The binder in this tutorial, a nanobody, covers a surface of short strands and loops on the molybdopterin synthase sulfur carrier subunit from Flavobacteriaceae. All structures and outcomes here are computed, not measured. Numbering runs sequentially along each chain.

Target: MKCNLLLFGIAAEIVGTNELTIDIVKDSNVLGLKKILIDTYVGFKNVDQFAIAVNESYASDETVIEKNDIIAIIPPVSGG

Starting nanobody: EVQLVESGGGLVQAGGSLRLSCAASGSISSIMIMGWYRQAPGKQRVVVASILRNGSAYYSNSVKGRFTISRDNAKNTVYLQMNSLKPEDTAVYYCWLGDRAGNEYWGQGTQVTVSS

This is the structural model for those sequences.
Amino acid sequence: MKCNLLLFGIAAEIVGTNELTIDIVKDSNVLGLKKILIDTYVGFKNVDQFAIAVNESYASDETVIEKNDIIAIIPPVSGG
Amino acid sequence: EVQLVESGGGLVQAGGSLRLSCAASGSISSIMIMGWYRQAPGKQRVVVASILRNGSAYYSNSVKGRFTISRDNAKNTVYLQMNSLKPEDTAVYYCWLGDRAGNEYWGQGTQVTVSS
């Protein structure tokens, strides 16, 4: 299934864009998404320090991701 | 374009309280995330708290239990109630907004100084 990432600050710098659509396994959770990001982008080695929102609610690792969800990745630090 | 006006900073003794406000204006219909970052001298600008349109809030571990973030969606204003302030909270506090296209908007910053 596809989900849409919204990437802020350093998260956008790591990926090279503010928006990204990725394929994940159906019924994956935020933890599964984090593993994909770590495996794909070396800059996400410390992804646990980022705040993750699913649609308009902050999510835990156990939050299940649904088709067409918008997932915001919010960095803990900013370069300004 | 989005414009941010911060207020509420100042000098306070340890144990005291301050309330920061940040009002957004301009092209604000797509704002999804509002929050606060702070930067102490010689340090990185780090997240303090952020709040989504539905009221869901995030707090850094250093402020959890002492600070409360809230927003008034009708006024497009975010507030940070800072209680039990410590000298370590001394920093410039920046209002931060994120929209649904991934754009970020920053306030000019307001100084908070906590004396011992």

The covered surface includes the target's hydrophobic Phe8 and Ile74, a loop from Glu56 to Tyr58, and a tail from Pro75 to Ser78. Every mutation is made in the nanobody and judged against the current lead, the best design so far.

Problem: What happens when CDR3 takes Gly98Ile, Arg100Pro and Gly102Ala?

Solution: The trio is expected to reduce affinity. Gly98 and Arg100 only graze the target, while the backbone of Gly102 hydrogen-bonds to target Asn18. The variant has no reliable pose, and no mutation can be singled out.

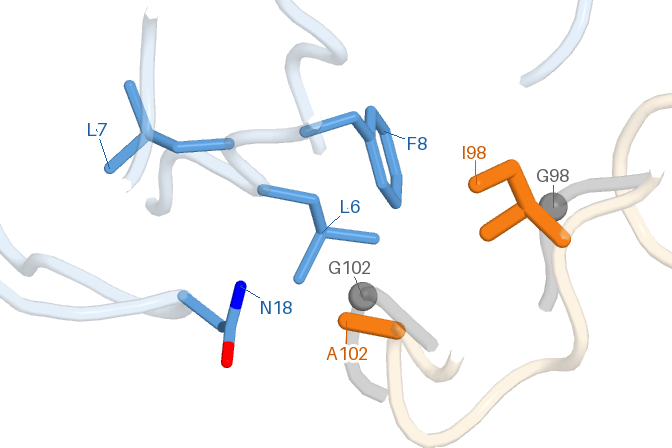
Gly102Ala and Gly98Ile near target Leu6, Leu7, Phe8 and Asn18, with old side chains gray, new ones orange and target residues blue. The close-ups each come from a single predicted structure, whose polar contacts are dashed; the text goes by what most predictions agree on, which may be fewer bonds.

Problem: How does Ala57Phe in CDR2 fare?

Solution: The calculation sees essentially no difference, and the lead stands. Both side chains merely brush target Tyr58, so the added ring apparently finds little to bury.

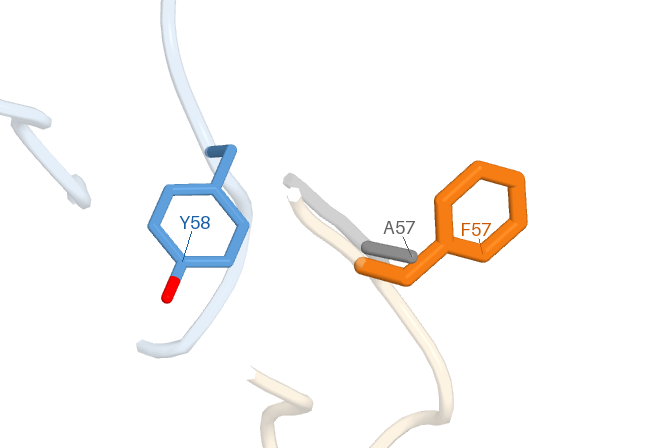
Ala57Phe beside target Tyr58.

Problem: What follows from Ile33Thr in CDR1 with Gly102Arg in CDR3?

Solution: The pair is disfavored by the calculation. Ile33 rests against target Phe8 and Ile74, a greasy patch that may suit polar threonine less well. Arginine also adds bulk beside target Asn18. With no trustworthy pose, either could be responsible.

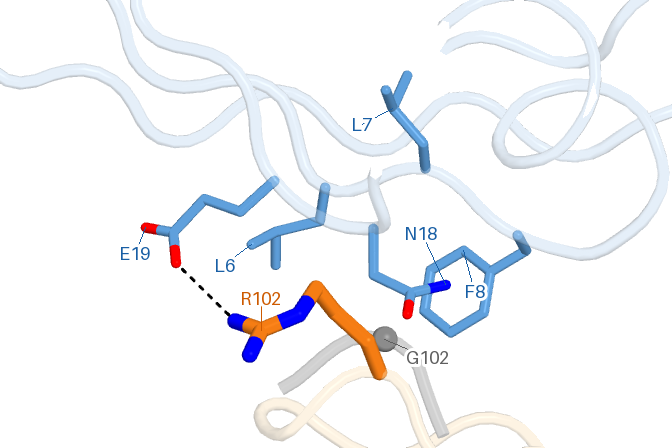
Gly102Arg near target Leu6, Phe8, Asn18 and Glu19.

Problem: What does Leu52Asn do in CDR2?

Solution: It is expected to reduce affinity. Leu52 lies against target Ala53, Glu56, Ser57 and Tyr58. The variant cannot be placed with confidence, but since asparagine is similar in size and polar, the site probably prefers a hydrophobic side chain.

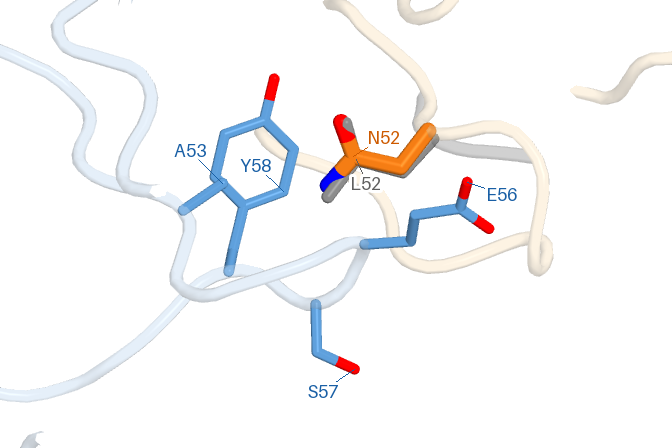
Leu52Asn near target Ala53, Glu56, Ser57 and Tyr58.

Problem: How do Ala101Ser and Asn103Asp in CDR3 compare with the lead?

Solution: Predicted affinity is about the same, so neither is kept. Serine, like alanine, skims target Leu6, Asn18 and Glu19. Asn103 hardly reaches target Phe8, whereas Asp103 hydrogen-bonds to target Asn18. That bond may only replace one to water.

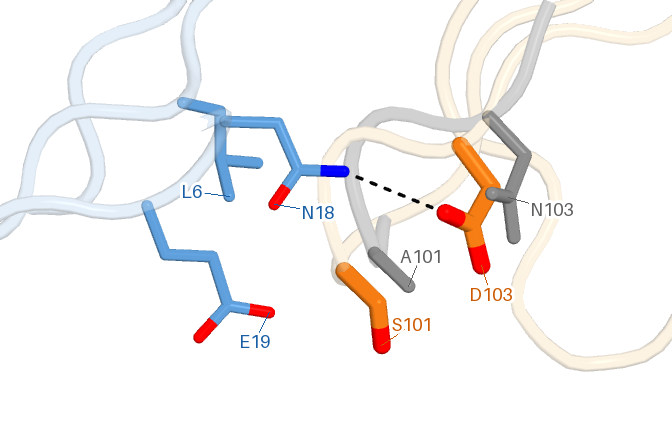
Ala101Ser and Asn103Asp near target Leu6, Asn18 and Glu19.

Problem: What is the effect of Arg53Phe in CDR2?

Solution: The calculation is indifferent, and arginine stays. Arg53 leans on target Glu56, which phenylalanine scarcely meets. Binder Met32 gains contact with target Ala72 while binder Ser56 loses its packing on target Ser57, so the changes may cancel.

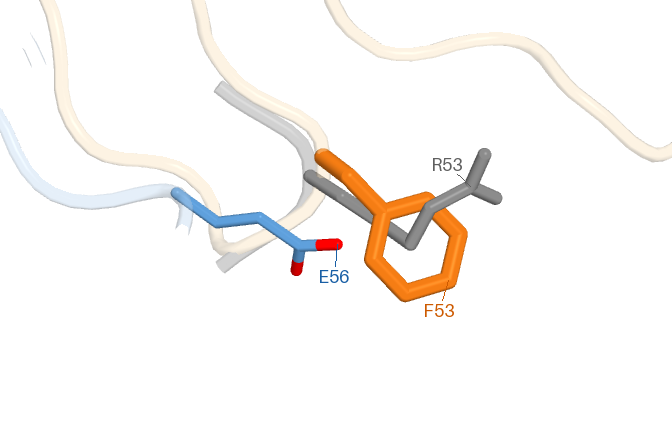
Arg53Phe beside target Glu56.

Problem: What comes of Leu52Ile in CDR2 with Gly98Lys and Arg100Ser in CDR3?

Solution: This set is expected to reduce affinity. Isoleucine branches nearer the backbone than leucine and might fit the target's Glu56 loop poorly, while lysine adds bulk and charge near target Phe8. The pose is too uncertain to assign a cause.

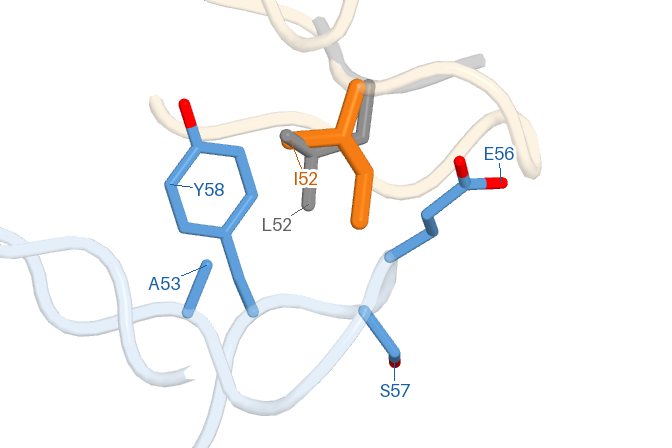
Leu52Ile, overlaid on the earlier design's pose, near target Ala53, Glu56, Ser57 and Tyr58.

Problem: What does Leu52Trp do in CDR2?

Solution: It is expected to enhance affinity and becomes the current lead. Tryptophan keeps leucine's contacts with target Ala53, Glu56 and Tyr58, and trades Ser57 for Ala72. Its broad ring probably covers more nonpolar surface. Binder Met32 and Gln44 also settle against target Glu56 and Val77, respectively.

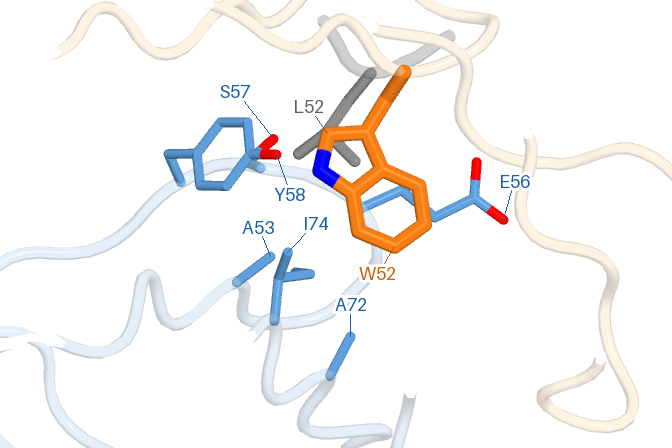
Leu52Trp among target Ala53, Glu56, Tyr58, Ala72 and Ile74.

Problem: How does Tyr58Met in the binder's CDR2 fare?

Solution: The calculation favors it, and it joins Trp52 in the lead. The binder's tyrosine packs against target Ala51 and Tyr58, whereas methionine keeps only the latter. The contacts do not explain the gain, though a flexible chain may fit more easily.

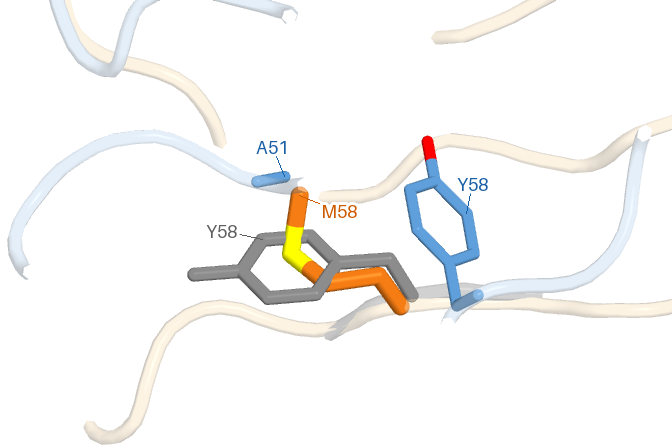
Binder Tyr58Met near target Ala51 and Tyr58.

Problem: What happens with Ser56Tyr in CDR2?

Solution: A large drop in affinity is expected. Binder Ser56 nestles against target Ser57 and hydrogen-bonds to the backbone of target Tyr58. No dependable pose emerges for tyrosine, which is probably too long to preserve that close approach.

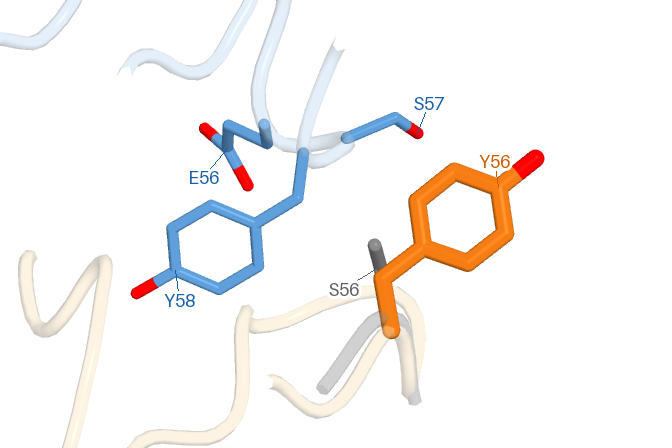
Ser56Tyr, overlaid on the earlier design's pose, near target Glu56, Ser57 and Tyr58.

Problem: And Ser50Trp, also in CDR2?

Solution: It is disfavored by the calculation. Serine's hydrogen bond to target Tyr58 gives way to packing against target Ala51, Ile74, Pro75 and Pro76, and binder Met32 reaches target Phe8. However, binder Trp52 leaves target Ala72, and binder Ser56 loses both its packing and its hydrogen bond. The ring seems to win contacts by displacing its neighbors.

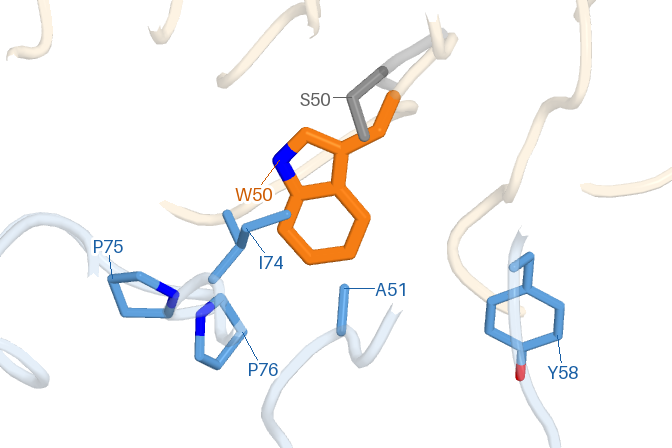
Ser50Trp among target Ala51, Tyr58, Ile74, Pro75 and Pro76.

Problem: What results from Ala57Val in CDR2 with Trp96Ile and Glu104Leu in CDR3?

Solution: The calculation strongly disfavors them and yields no credible pose. Trp96 covers target Phe8 and Ile74, and Glu104 hydrogen-bonds to the backbone of target Gly9. Isoleucine offers less surface and leucine's side chain cannot hydrogen-bond, making both likelier culprits than the change at peripheral Ala57, though none is tested alone.

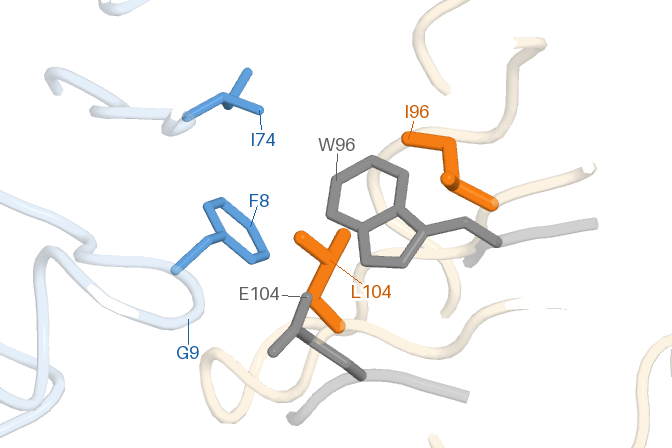
Glu104Leu and Trp96Ile near target Phe8, Gly9 and Ile74.

Problem: How do Asn54Thr in CDR2 and Gly102Ala in CDR3 fare together?

Solution: They are expected to enhance affinity, and both enter the lead. Threonine retains asparagine's hydrogen bond to the backbone of target Glu56 and packs against that residue, but drops a bond to target Ser57. Ala102 replaces glycine's backbone bond to target Asn18 with packing on Leu6, Phe8 and Asn18. Target Ile74 gains binder Trp52 as a partner and loses binder Ile33. Either mutation may drive the gain, but alanine's presence here suggests that its companions caused the first trial's loss.

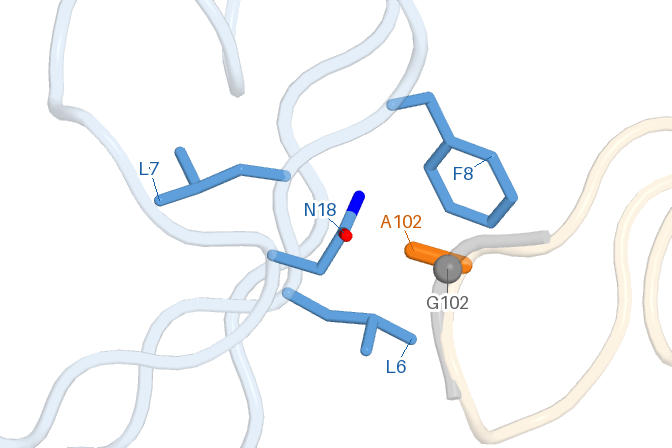
Gly102Ala beside target Leu6, Leu7, Phe8 and Asn18.

Problem: What does Gly98Met do in CDR3?

Solution: It is expected to reduce affinity sharply. Gly98 only grazes target Phe8, yet the methionine variant has no convincing pose. There may be no room for a bulky side chain, or the loop may need glycine's flexibility. Either would fit the earlier trials containing isoleucine and lysine here.

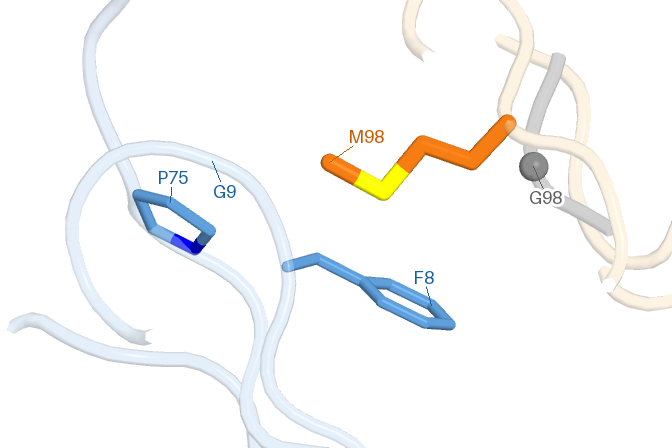
Gly98Met near target Phe8, Gly9 and Pro75.

Problem: What about Trp52Val in CDR2 with Gly98Phe and Ala102Gln in CDR3?

Solution: This combination is heavily disfavored by the calculation, and its pose is unresolved. Valine is unlikely to span tryptophan's reach from target Glu56 to Ile74, Gly98 again gains bulk, and glutamine may crowd target Leu6 and Phe8. Any of these could contribute.

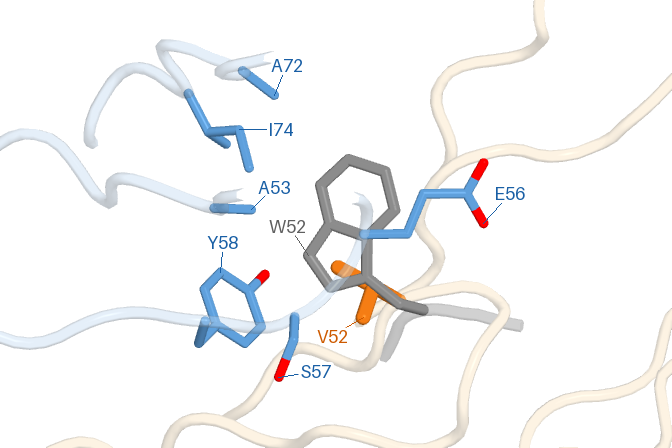
Trp52Val near target Ala53, Glu56, Tyr58, Ala72 and Ile74.

Problem: What follows from Met58Lys in CDR2 with Arg100Asp and Ala101Arg in CDR3?

Solution: The calculation favors the set, and all three are kept. Lysine preserves methionine's contact with target Tyr58 and adds Ala51. Asp100, like arginine before it, stays at the fringe. Where Ala101 only skims the surface, Arg101 packs against target Glu19 and forms a salt bridge with it. Binder Met32 and Arg53 also gain packing on target Leu6 and Glu56, respectively. The charge pair is a plausible cause, but it is not isolated.

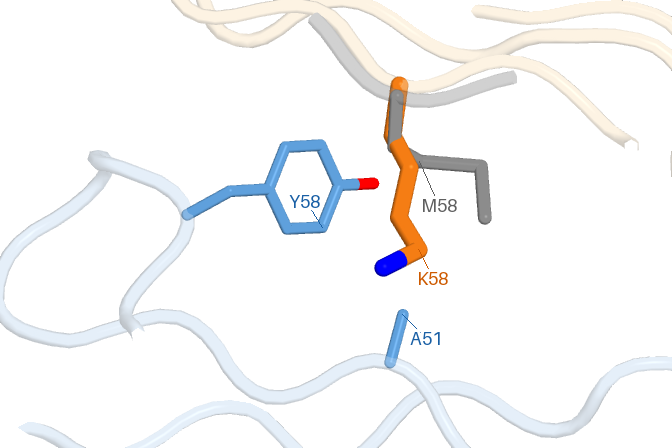
Binder Met58Lys near target Ala51 and Tyr58.

The best design overall carries Leu52Trp, Asn54Thr, Tyr58Lys, Arg100Asp, Ala101Arg and Gly102Ala. It is expected to bind far more strongly than the starting nanobody, although its modelled interface is only moderately confident.

Final nanobody: EVQLVESGGGLVQAGGSLRLSCAASGSISSIMIMGWYRQAPGKQRVVVASIWRTGSAKYSNSVKGRFTISRDNAKNTVYLQMNSLKPEDTAVYYCWLGDDRANEYWGQGTQVTVSS

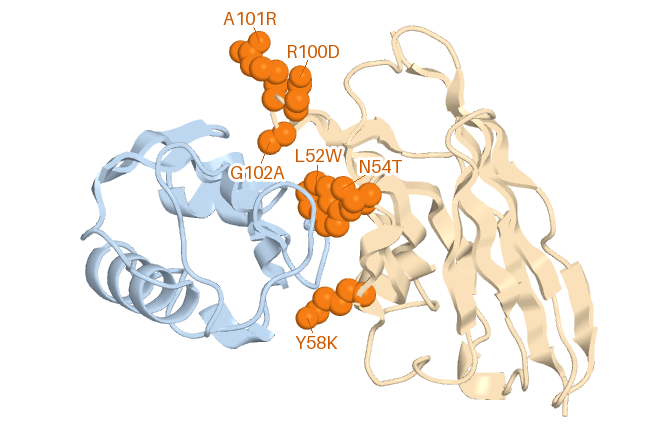
The final complex, with the target pale blue, the binder pale orange and side chains that differ from the start as orange spheres.

For this target, the predictions favor a large aromatic at binder position 52, spread over target Ala53, Tyr58, Ala72 and Ile74. Around it they favor small hydrogen-bonding residues, with binder Ser50, Thr54 and Ser56 holding the target's Glu56 to Tyr58 loop, and a long, flexible side chain at binder position 58.

With less certainty, they favor hydrophobic cover for target Phe8 from binder Ile33, Trp96 and Ala102, and a hydrogen bond from binder Glu104 to target Gly9. Binder Arg101 and Arg53 pair with target Glu19 and Glu56, though the swap at position 53 is neutral. Framework residues Tyr37, Arg45, Val47 and Trp106 grip the target's tail from Pro75 to Ser78, but are never varied.

The predictions argue against large rings at binder positions 50 and 56, a small polar residue at 52, and a bulky replacement for Gly98.